Target, a bacterial tRNA (guanosine(18)-2'-O)-methyltransferase: MRKLVGAERIERWAKYRPPHRFPIAAVLDNIRSAYNVGAMFRTAECAYIAKLVLCGITARPPHRKVEKTALGTTQRVPWEYFADTLDAVRHLKEHGWTVAALEITDESVPIQTVQRTHFPLALVIGNEVTGVDDRVLAASDIVLEIPQFGEKESLNVAVAFGVALYLLLEKVR

Starting design, a 71-residue minibinder: MKFEDHPEELQELARQVARLIETAERTGKFTEYDVIFLFWWHRLIMNGLPLTKHERDVLAARIERLVRKGQ

Predicted structure:
Amino acid sequence: MRKLVGAERIERWAKYRPPHRFPIAAVLDNIRSAYNVGAMFRTAECAYIAKLVLCGITARPPHRKVEKTALGTTQRVPWEYFADTLDAVRHLKEHGWTVAALEITDESVPIQTVQRTHFPLALVIGNEVTGVDDRVLAASDIVLEIPQFGEKESLNVAVAFGVALYLLLEKVR
Amino acid sequence: MKFEDHPEELQELARQVARLIETAERTGKFTEYDVIFLFWWHRLIMNGLPLTKHERDVLAARIERLVRKGQ
């Protein structure tokens, strides 16, 4: 057996890739680390989602630390910026998107319970320290959690993003 | 399941979606969301995925809205 490299990997992914991006957007609610933002751009391109919505203090391309981890994916993933995350959420809802916050709350439900009729879906990813803003949570249509089984409280935000996207992909791919 | 194995009602919805995609490409009347919705549902149906009654009802209602919007 032989490892595929370079263009061989790209050709293989072309067999899986649909003609249009999947019906998923992600809203980055005041993400602190530009390195995490770049990792999320890379993950969003690999998952082939429709767009990223960068909000508040979230670093925007061009940005040295974003580009370092994004590895060119800022040129491929559609993205836009809102100064206030709540405005982004309201905008998405007005245009028909289901807005789902990724957060652990007393009202959150497992992300696996999402149904195809919830798509196109915008997933809100919260600040590394404070989580999703409370006003944004209140404006969300649904609150989703990634079920945890071990004795650790939560995943790193970029890791949680990747897990969440690929769980959502199982509904629409 | 192949496209032609779907109920005639669903086959007609798929044809309506295809016509709306053509309208979206010709005109500027449809939003980004509308275009994402149309392409996604068209792909699901054409790939032979069965749809529940609820999913068919949601699709039909949104198609009706988009038909009016594209006029």
């Amino acid at each position: 057996m032989r490892k595929l490299v370079g263009a061989e990997r790209i050709e293989r992914w072309a067999k899986y890739r649909p003609p249009h991006r999947f019906p998923i957007a992600a809203v980055l609610d005041n993400i602190r680390s530009a390195y995490n933002v770049g990792a999320m751009f890379r993950t969003a391109e690999c998952a082939y989602i429709a767009k990223l919505v960068l909000c508040g203090i979230t670093a925007r391309p061009p940005h040295r630390k974003v580009e370092k981890t994004a590895l060119g994916t800022t040129q491929r993933v559609p993205w836009e910026y809102f100064a206030d995350t709540l405005d982004a959420v309201r905008h998405l809802k007005e245009h028909g998107w289901t807005v789902a916050a990724l957060e652990i709350t007393d009202e959150s439900v497992p992300i696996q319970t999402v149904q195809r009729t919830h798509f196109p879906l915008a997933l809100v990813i919260g600040n590394e320290v404070t989580g999703v803003d409370d006003r944004v949570l209140a404006a969300s249509d649904i609150v989703l959690e990634i079920p945890q089984f071990g004795e650790k409280e939560s995943l790193n935000v970029a890791v949680a993003f990747g897990v969440a996207l690929y769980l959502l992909l199982e509904k629409v791919r | 399941m192949k496209f032609e194995d779907h109920p005639e009602e669903l086959q007609e919805l798929a044809r309506q979606v295809a016509r709306l995609i053509e309208t979206a490409e010709r005109t500027g009347k449809f939003t980004e969301y509308d275009v994402i919705f149309l392409f996604w549902w068209h792909r699901l149906i054409m790939n032979g995925l069965p749809l529940t009654k609820h999913e068919r009802d949601v699709l039909a209602a949104r198609i009706e809205r988009l038909v009016r919007k594209g006029q």

The site on the target includes a largely nonpolar patch (Pro23, Trp97, Phe119, Pro120 and Val172), the positively charged Lys51 and Arg116, and the polar His20, His95 and Thr117. The binder meets it with helix 2, helix 3 and nearby loops. All structures and changes in binding described here come from computer prediction, and none is measured in a laboratory. Every replacement is in the binder, and each variant is compared with the parent sequence, meaning the best design up to that point.

Q: Binder Phe39, in helix 2, rests against target His20. With phenylalanine 39 to histidine, is predicted binding better, worse or the same?

A: Better. His39 stays against target His20 and adds a hydrogen bond to it, so a polar ring probably suits this partner. Elsewhere, contacts with target Arg116 and Thr117 rearrange. The replacement is carried forward.

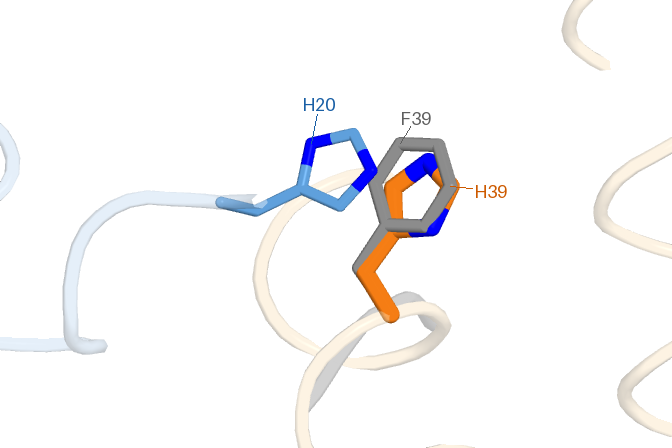
Phenylalanine 39 to histidine beside target His20, with the old side chain gray, the new one orange and target residues blue. Throughout, dashed lines are the polar contacts of just the one model drawn; only those that persist from model to model count as bonds in the text.

Q: Binder Ile36, in helix 2, touches target Pro23, Trp97 and Pro120. Would you classify isoleucine 36 to leucine as affinity-enhancing, affinity-reducing or neutral in the prediction?

A: Neutral. Leu36 keeps target Trp97 and trades the prolines for Ala50, apparently exchanging one nonpolar fit for a comparable one. The parent sequence keeps Ile36.

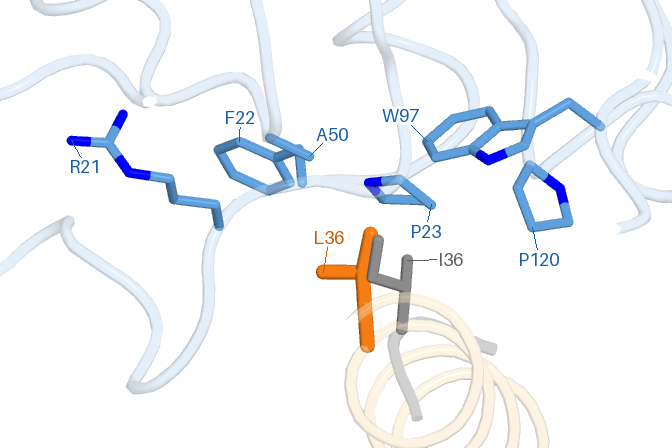
Isoleucine 36 to leucine, with target Pro23, Ala50, Trp97 and Pro120.

Q: Binder Trp40, in helix 2, lies against target Pro23, Arg116, Phe119 and Val172, and hydrogen-bonds to the Val172 backbone. Is the computed effect of tryptophan 40 to phenylalanine on affinity enhancing, neutral or detrimental?

A: Enhancing. Phe40 retains target Pro23, Phe119 and Val172 without the hydrogen bond, while binder Trp41 and the Pro50 backbone pick up target Arg116. The smaller, wholly nonpolar ring may settle more comfortably into this patch. Phe40 joins the parent sequence.

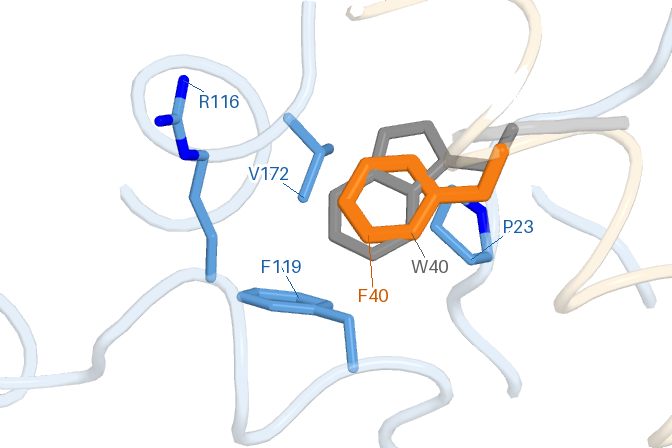
Tryptophan 40 to phenylalanine among target Pro23, Arg116, Phe119 and Val172.

Q: Binder Glu55, in helix 3, forms a salt bridge with target Arg116 and touches Thr117. Is glutamate 55 to glutamine expected to enhance affinity, reduce it or do neither?

A: It is expected to reduce affinity greatly. The variant has no reliably predicted placement on the target, so its contacts cannot be read. Glutamine is similar in size but uncharged, which suggests that the charge facing target Arg116 matters. Glu55 stays.

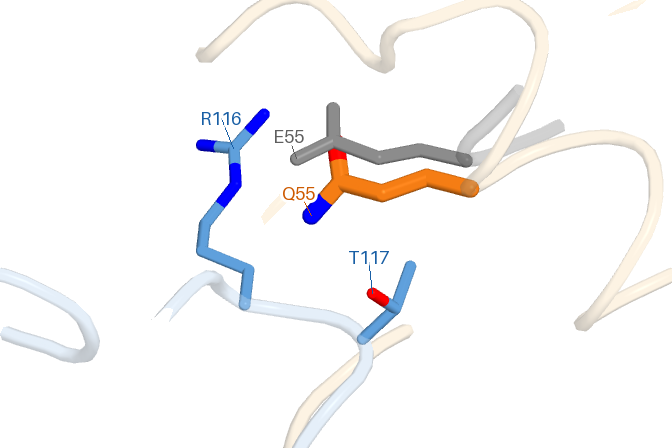
Glutamate 55 to glutamine, overlaid on the parent's pose, with target Arg116 and Thr117.

Q: Binder Tyr33, in helix 2, contacts target His95, Gly96, Trp97 and Pro120, with a hydrogen bond to the Gly96 backbone. Consider tyrosine 33 to glycine. Does it raise, lower or preserve predicted binding?

A: It raises it. The ring's contacts disappear, but Gly33 makes a backbone-to-backbone hydrogen bond with target His95. Binder Thr31 also bonds to that backbone, and binder Glu32 now touches and hydrogen-bonds to target Trp97. Removing the bulky side chain probably lets this end of the helix approach more closely. Gly33 is carried forward with His39 and Phe40.

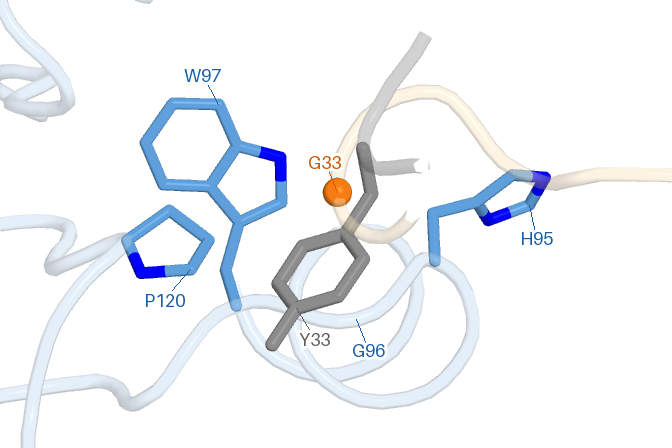
Tyrosine 33 to glycine, with target His95, Gly96, Trp97 and Pro120.

Q: Binder Glu32, in helix 2, lies along target Lys51 and Trp97, forming a salt bridge with the first and a hydrogen bond with the second. With glutamate 32 to arginine, is predicted binding better, worse or the same?

A: Far worse. No dependable bound arrangement emerges. The likely cause is that a positive side chain now faces target Lys51, turning attraction into repulsion. The parent sequence is unchanged.

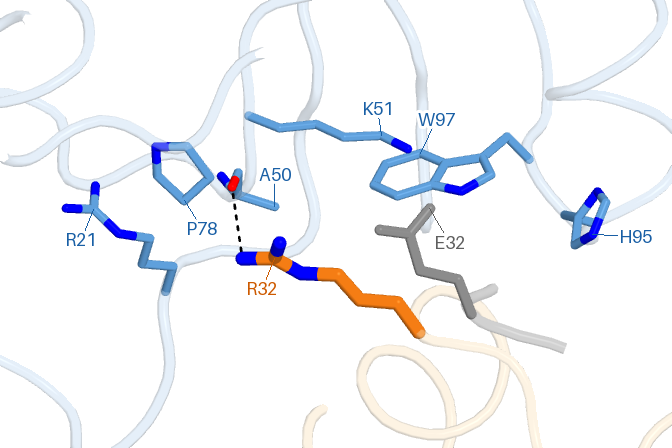
Glutamate 32 to arginine, with target residues including Lys51, His95 and Trp97.

Q: Binder Ile36 still sits against target Pro23, Trp97 and Pro120. Would you classify isoleucine 36 to alanine as affinity-enhancing, affinity-reducing or neutral in the prediction?

A: Neutral. Ala36 reaches only target Pro120, and binder Glu32 loses its hydrogen bond to target Trp97. The contacts do not explain why this costs so little, though the leucine variant also suggests a tolerant position. Ile36 remains.

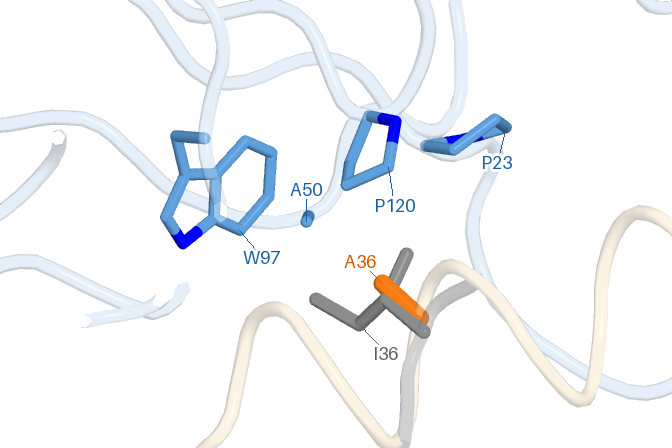
Isoleucine 36 to alanine, with target Pro23, Ala50, Trp97 and Pro120.

Q: Binder Glu32 pairs with target Lys51 and hydrogen-bonds to Trp97. Is the computed effect of glutamate 32 to lysine on affinity enhancing, neutral or detrimental?

A: Strongly detrimental. As with arginine, the binder cannot be placed with confidence. The shared result points to charge reversal near target Lys51 more than to either side chain's shape. Glu32 is kept.

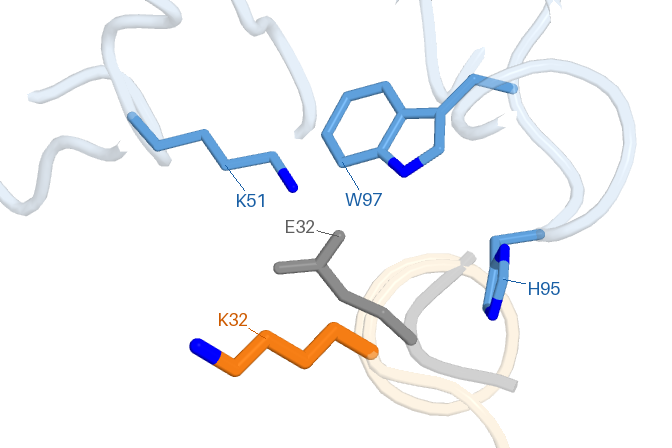
Glutamate 32 to lysine beside target Lys51, His95 and Trp97.

Q: Binder Glu55 pairs with target Arg116 and leans on Thr117. Is glutamate 55 to lysine expected to enhance affinity, reduce it or do neither?

A: A large reduction is expected. Lys55 hydrogen-bonds to target Gln115, but the salt bridge is gone, as is the bond from the binder's Pro50 backbone to target Arg116. The new hydrogen bond seems a poor substitute for an opposite charge, and the variant is set aside.

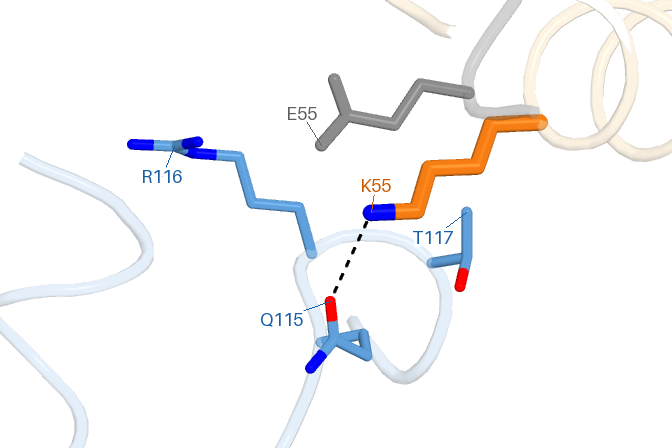
Glutamate 55 to lysine, with target Gln115, Arg116 and Thr117.

Q: Binder Arg43, in helix 2, touches target Pro18 and hydrogen-bonds to the backbone of target Val172. Consider arginine 43 to tryptophan. Does it raise, lower or preserve predicted binding?

A: It lowers it. Trp43 spreads over target Pro18, Pro19 and Phe22 but lacks the hydrogen bond, and binder Phe40 loses touch with target Phe119. The broad ring may both remove a polar anchor and disturb its neighbor's fit. Arg43 stays.

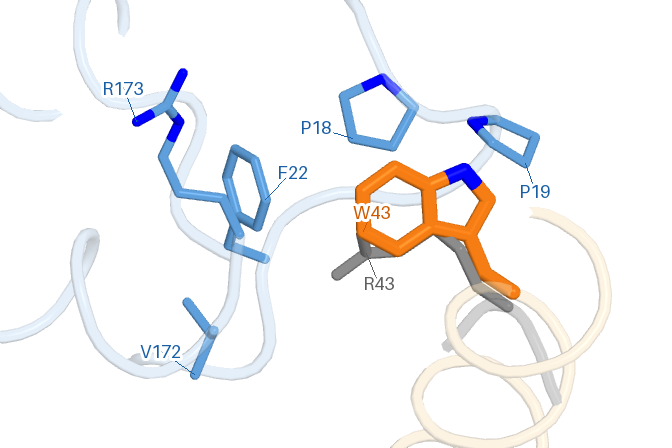
Arginine 43 to tryptophan, with target Pro18, Pro19, Phe22 and Val172.

Q: Binder Phe40 nestles against target Pro23, Phe119 and Val172. With phenylalanine 40 to histidine, is predicted binding better, worse or the same?

A: Worse. His40 keeps target Pro23 and Val172 but misses Phe119, and binder Glu32 no longer lies against target Trp97. A smaller, polar ring probably covers this nonpolar patch less well. The parent sequence retains Phe40.

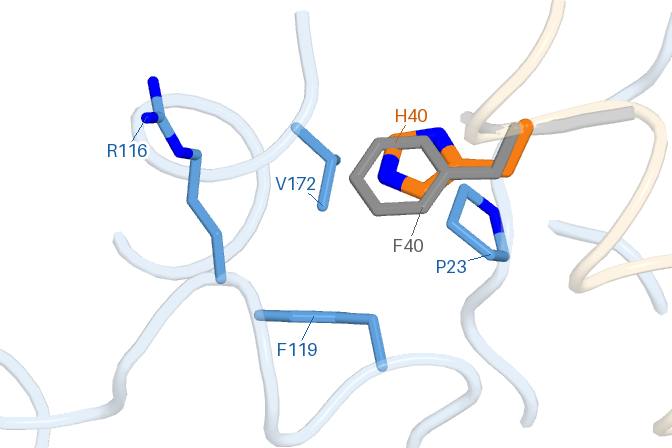
Phenylalanine 40 to histidine among target Pro23, Arg116, Phe119 and Val172.

Q: One variant combines phenylalanine 40 to tryptophan with threonine 52 to asparagine. Binder Phe40 meets target Pro23, Phe119 and Val172, while binder Thr52, in a loop, has no lasting target contact. Is the pair predicted to be affinity-enhancing, affinity-reducing or neutral?

A: Affinity-reducing. Trp40 regains target Arg116 and the hydrogen bond to Val172, and Asn52 remains unengaged, so the contacts offer no clear explanation. The result agrees with the earlier preference for phenylalanine, although Asn52 may contribute. Neither replacement is kept.

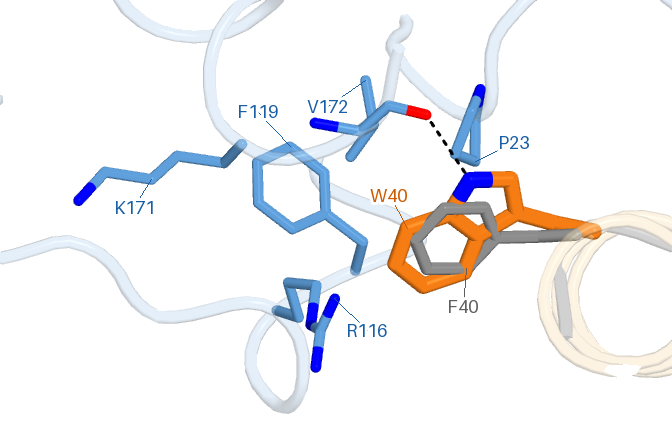
Phenylalanine 40 to tryptophan, with target Pro23, Arg116, Phe119 and Val172.

Q: Binder Pro50, in the loop between helices 2 and 3, hydrogen-bonds through its backbone to target Arg116. Is the computed effect of proline 50 to valine on affinity enhancing, neutral or detrimental?

A: Neutral. Val50 makes no consistent contact with the target, and binder Arg62 loses a hydrogen bond to the target's Gly96 backbone. Both bonds appear dispensable here. Pro50 stays in the parent sequence.

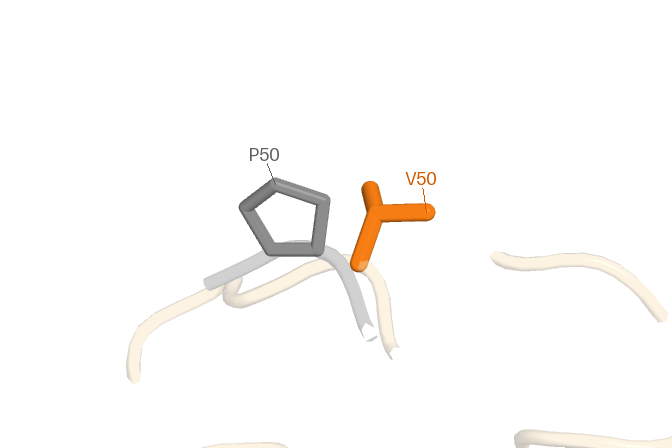
Proline 50 to valine, with no target residue near enough to be drawn.

Q: Binder Thr31, in the loop before helix 2, touches target His95 and hydrogen-bonds to its backbone, while binder Glu55 engages target Arg116 and Thr117. Is threonine 31 to asparagine plus glutamate 55 to tyrosine expected to enhance affinity, reduce it or do neither?

A: It is expected to reduce affinity. Asn31 touches target His95 without the hydrogen bond, and Tyr55 keeps target Thr117 but forms no salt bridge. Binder Pro50 also lets go of target Arg116. This variant alone cannot separate the two replacements, and neither is carried forward.

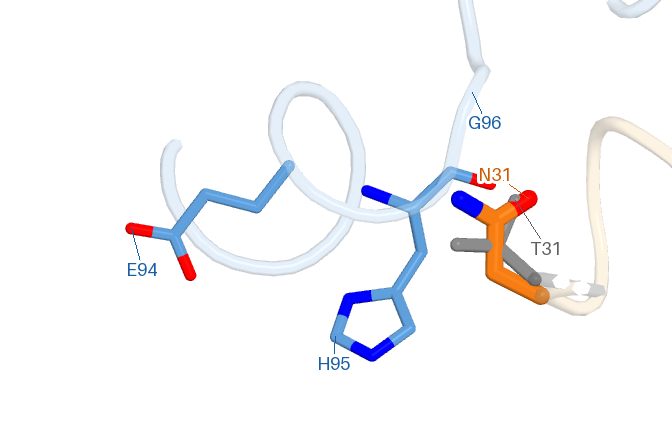
Threonine 31 to asparagine beside target Glu94, His95 and Gly96.

Q: Consider glutamate 55 to tyrosine alone, at the binder position that pairs with target Arg116 and touches Thr117. Does it raise, lower or preserve predicted binding?

A: It lowers it. Tyr55 lies against target Arg116 and Thr117, but the salt bridge and binder Pro50's hydrogen bond are lost. This replacement could therefore account for the previous result. Contact from the ring may partly offset the missing charge, since the penalty is smaller than with glutamine or lysine. Glu55 remains.

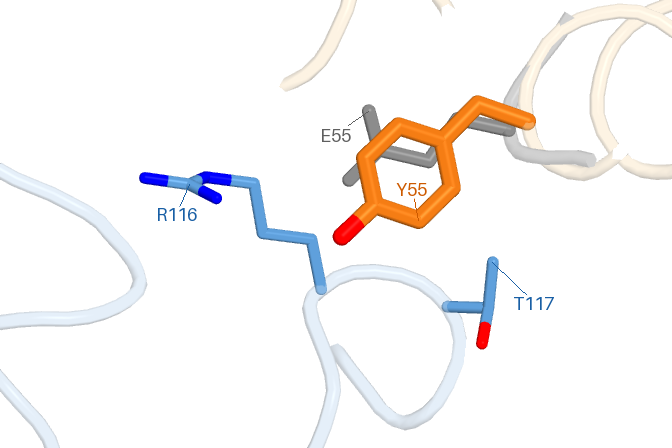
Glutamate 55 to tyrosine, with target Arg116 and Thr117.

Q: Binder Phe40 contacts target Pro23, Phe119 and Val172, whereas binder Leu49, in a loop, has no regular partner on the target. With phenylalanine 40 to arginine and leucine 49 to arginine, is predicted binding better, worse or the same?

A: Far worse. The prediction yields no trustworthy complex. Putting a charge into the nonpolar patch is plausibly costly, and added positive charge might also repel target Arg116, but the effects cannot be separated. Both replacements are dropped.

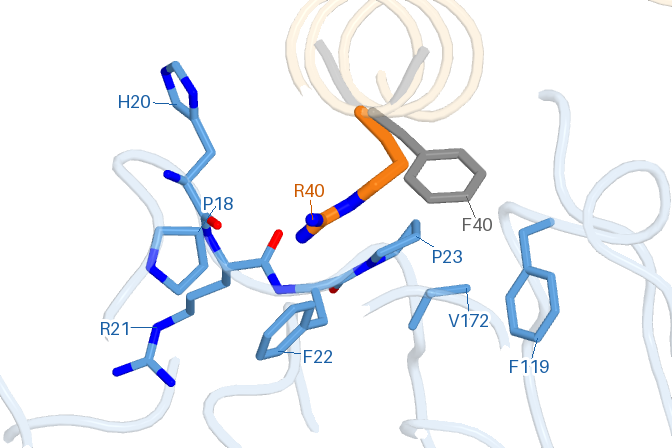
Phenylalanine 40 to arginine, overlaid on the parent's pose, with target residues including Pro23, Phe119 and Val172.

Q: Binder Thr31 touches target His95 and bonds to its backbone, and binder Trp41, in helix 2, rests on target Arg116. Would you classify threonine 31 to isoleucine plus tryptophan 41 to tyrosine as affinity-enhancing, affinity-reducing or neutral in the prediction?

A: Affinity-enhancing. Ile31 stays against target His95 without the hydrogen bond, and Tyr41 only grazes target Arg116 and Thr117. Binder His54 gains contact with target Thr117, while other contacts lapse, including that of binder Phe37 with target Pro120. These shifts do not clearly explain the gain, and neither replacement can be credited alone. Both are kept.

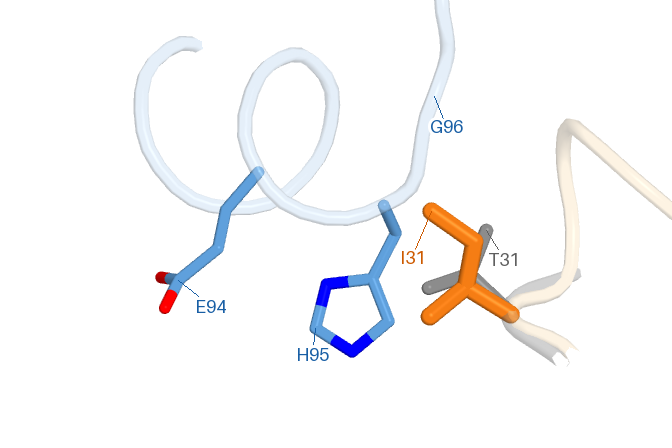
Threonine 31 to isoleucine beside target Glu94, His95 and Gly96.

That variant is the best overall. It differs from the start by Ile31, Gly33, His39, Phe40 and Tyr41, has a confidently modelled interface, and is predicted to bind far better than the starting design.

Final sequence: MKFEDHPEELQELARQVARLIETAERTGKFIEGDVIFLHFYHRLIMNGLPLTKHERDVLAARIERLVRKGQ

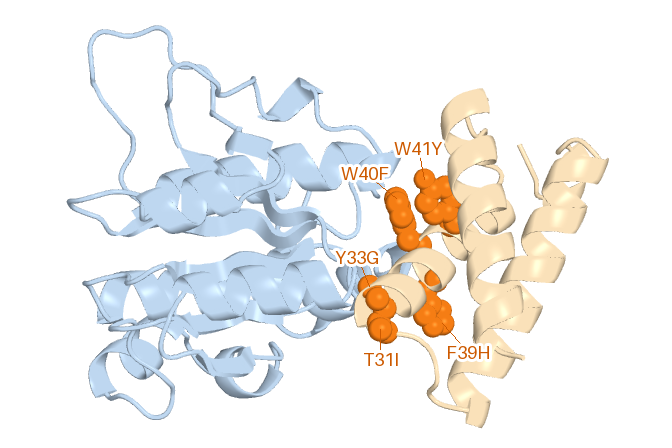
The whole final complex, with the target pale blue, the binder pale orange and side chains that differ from the start as orange spheres.

Against this target, the predictions favor glutamates at binder positions 32 and 55, facing target Lys51 and Arg116. Positive charge at either position is heavily penalized, and so is the neutral glutamine at 55. At binder position 40 they favor phenylalanine against target Pro23, Phe119 and Val172, over the larger tryptophan or the more polar histidine.

Around those anchors, the favored binder has histidine at 39 to hydrogen-bond with target His20, arginine at 43 to reach the backbone of target Val172, and glycine at 33 to meet the backbone of target His95. Tyrosine at 33 and tryptophan at 43 are best avoided despite their broad contacts. Binder Ile31 and Tyr41 are favored as a pair, while positions 36 and 50 accept the nonpolar alternatives tried with little change in predicted binding.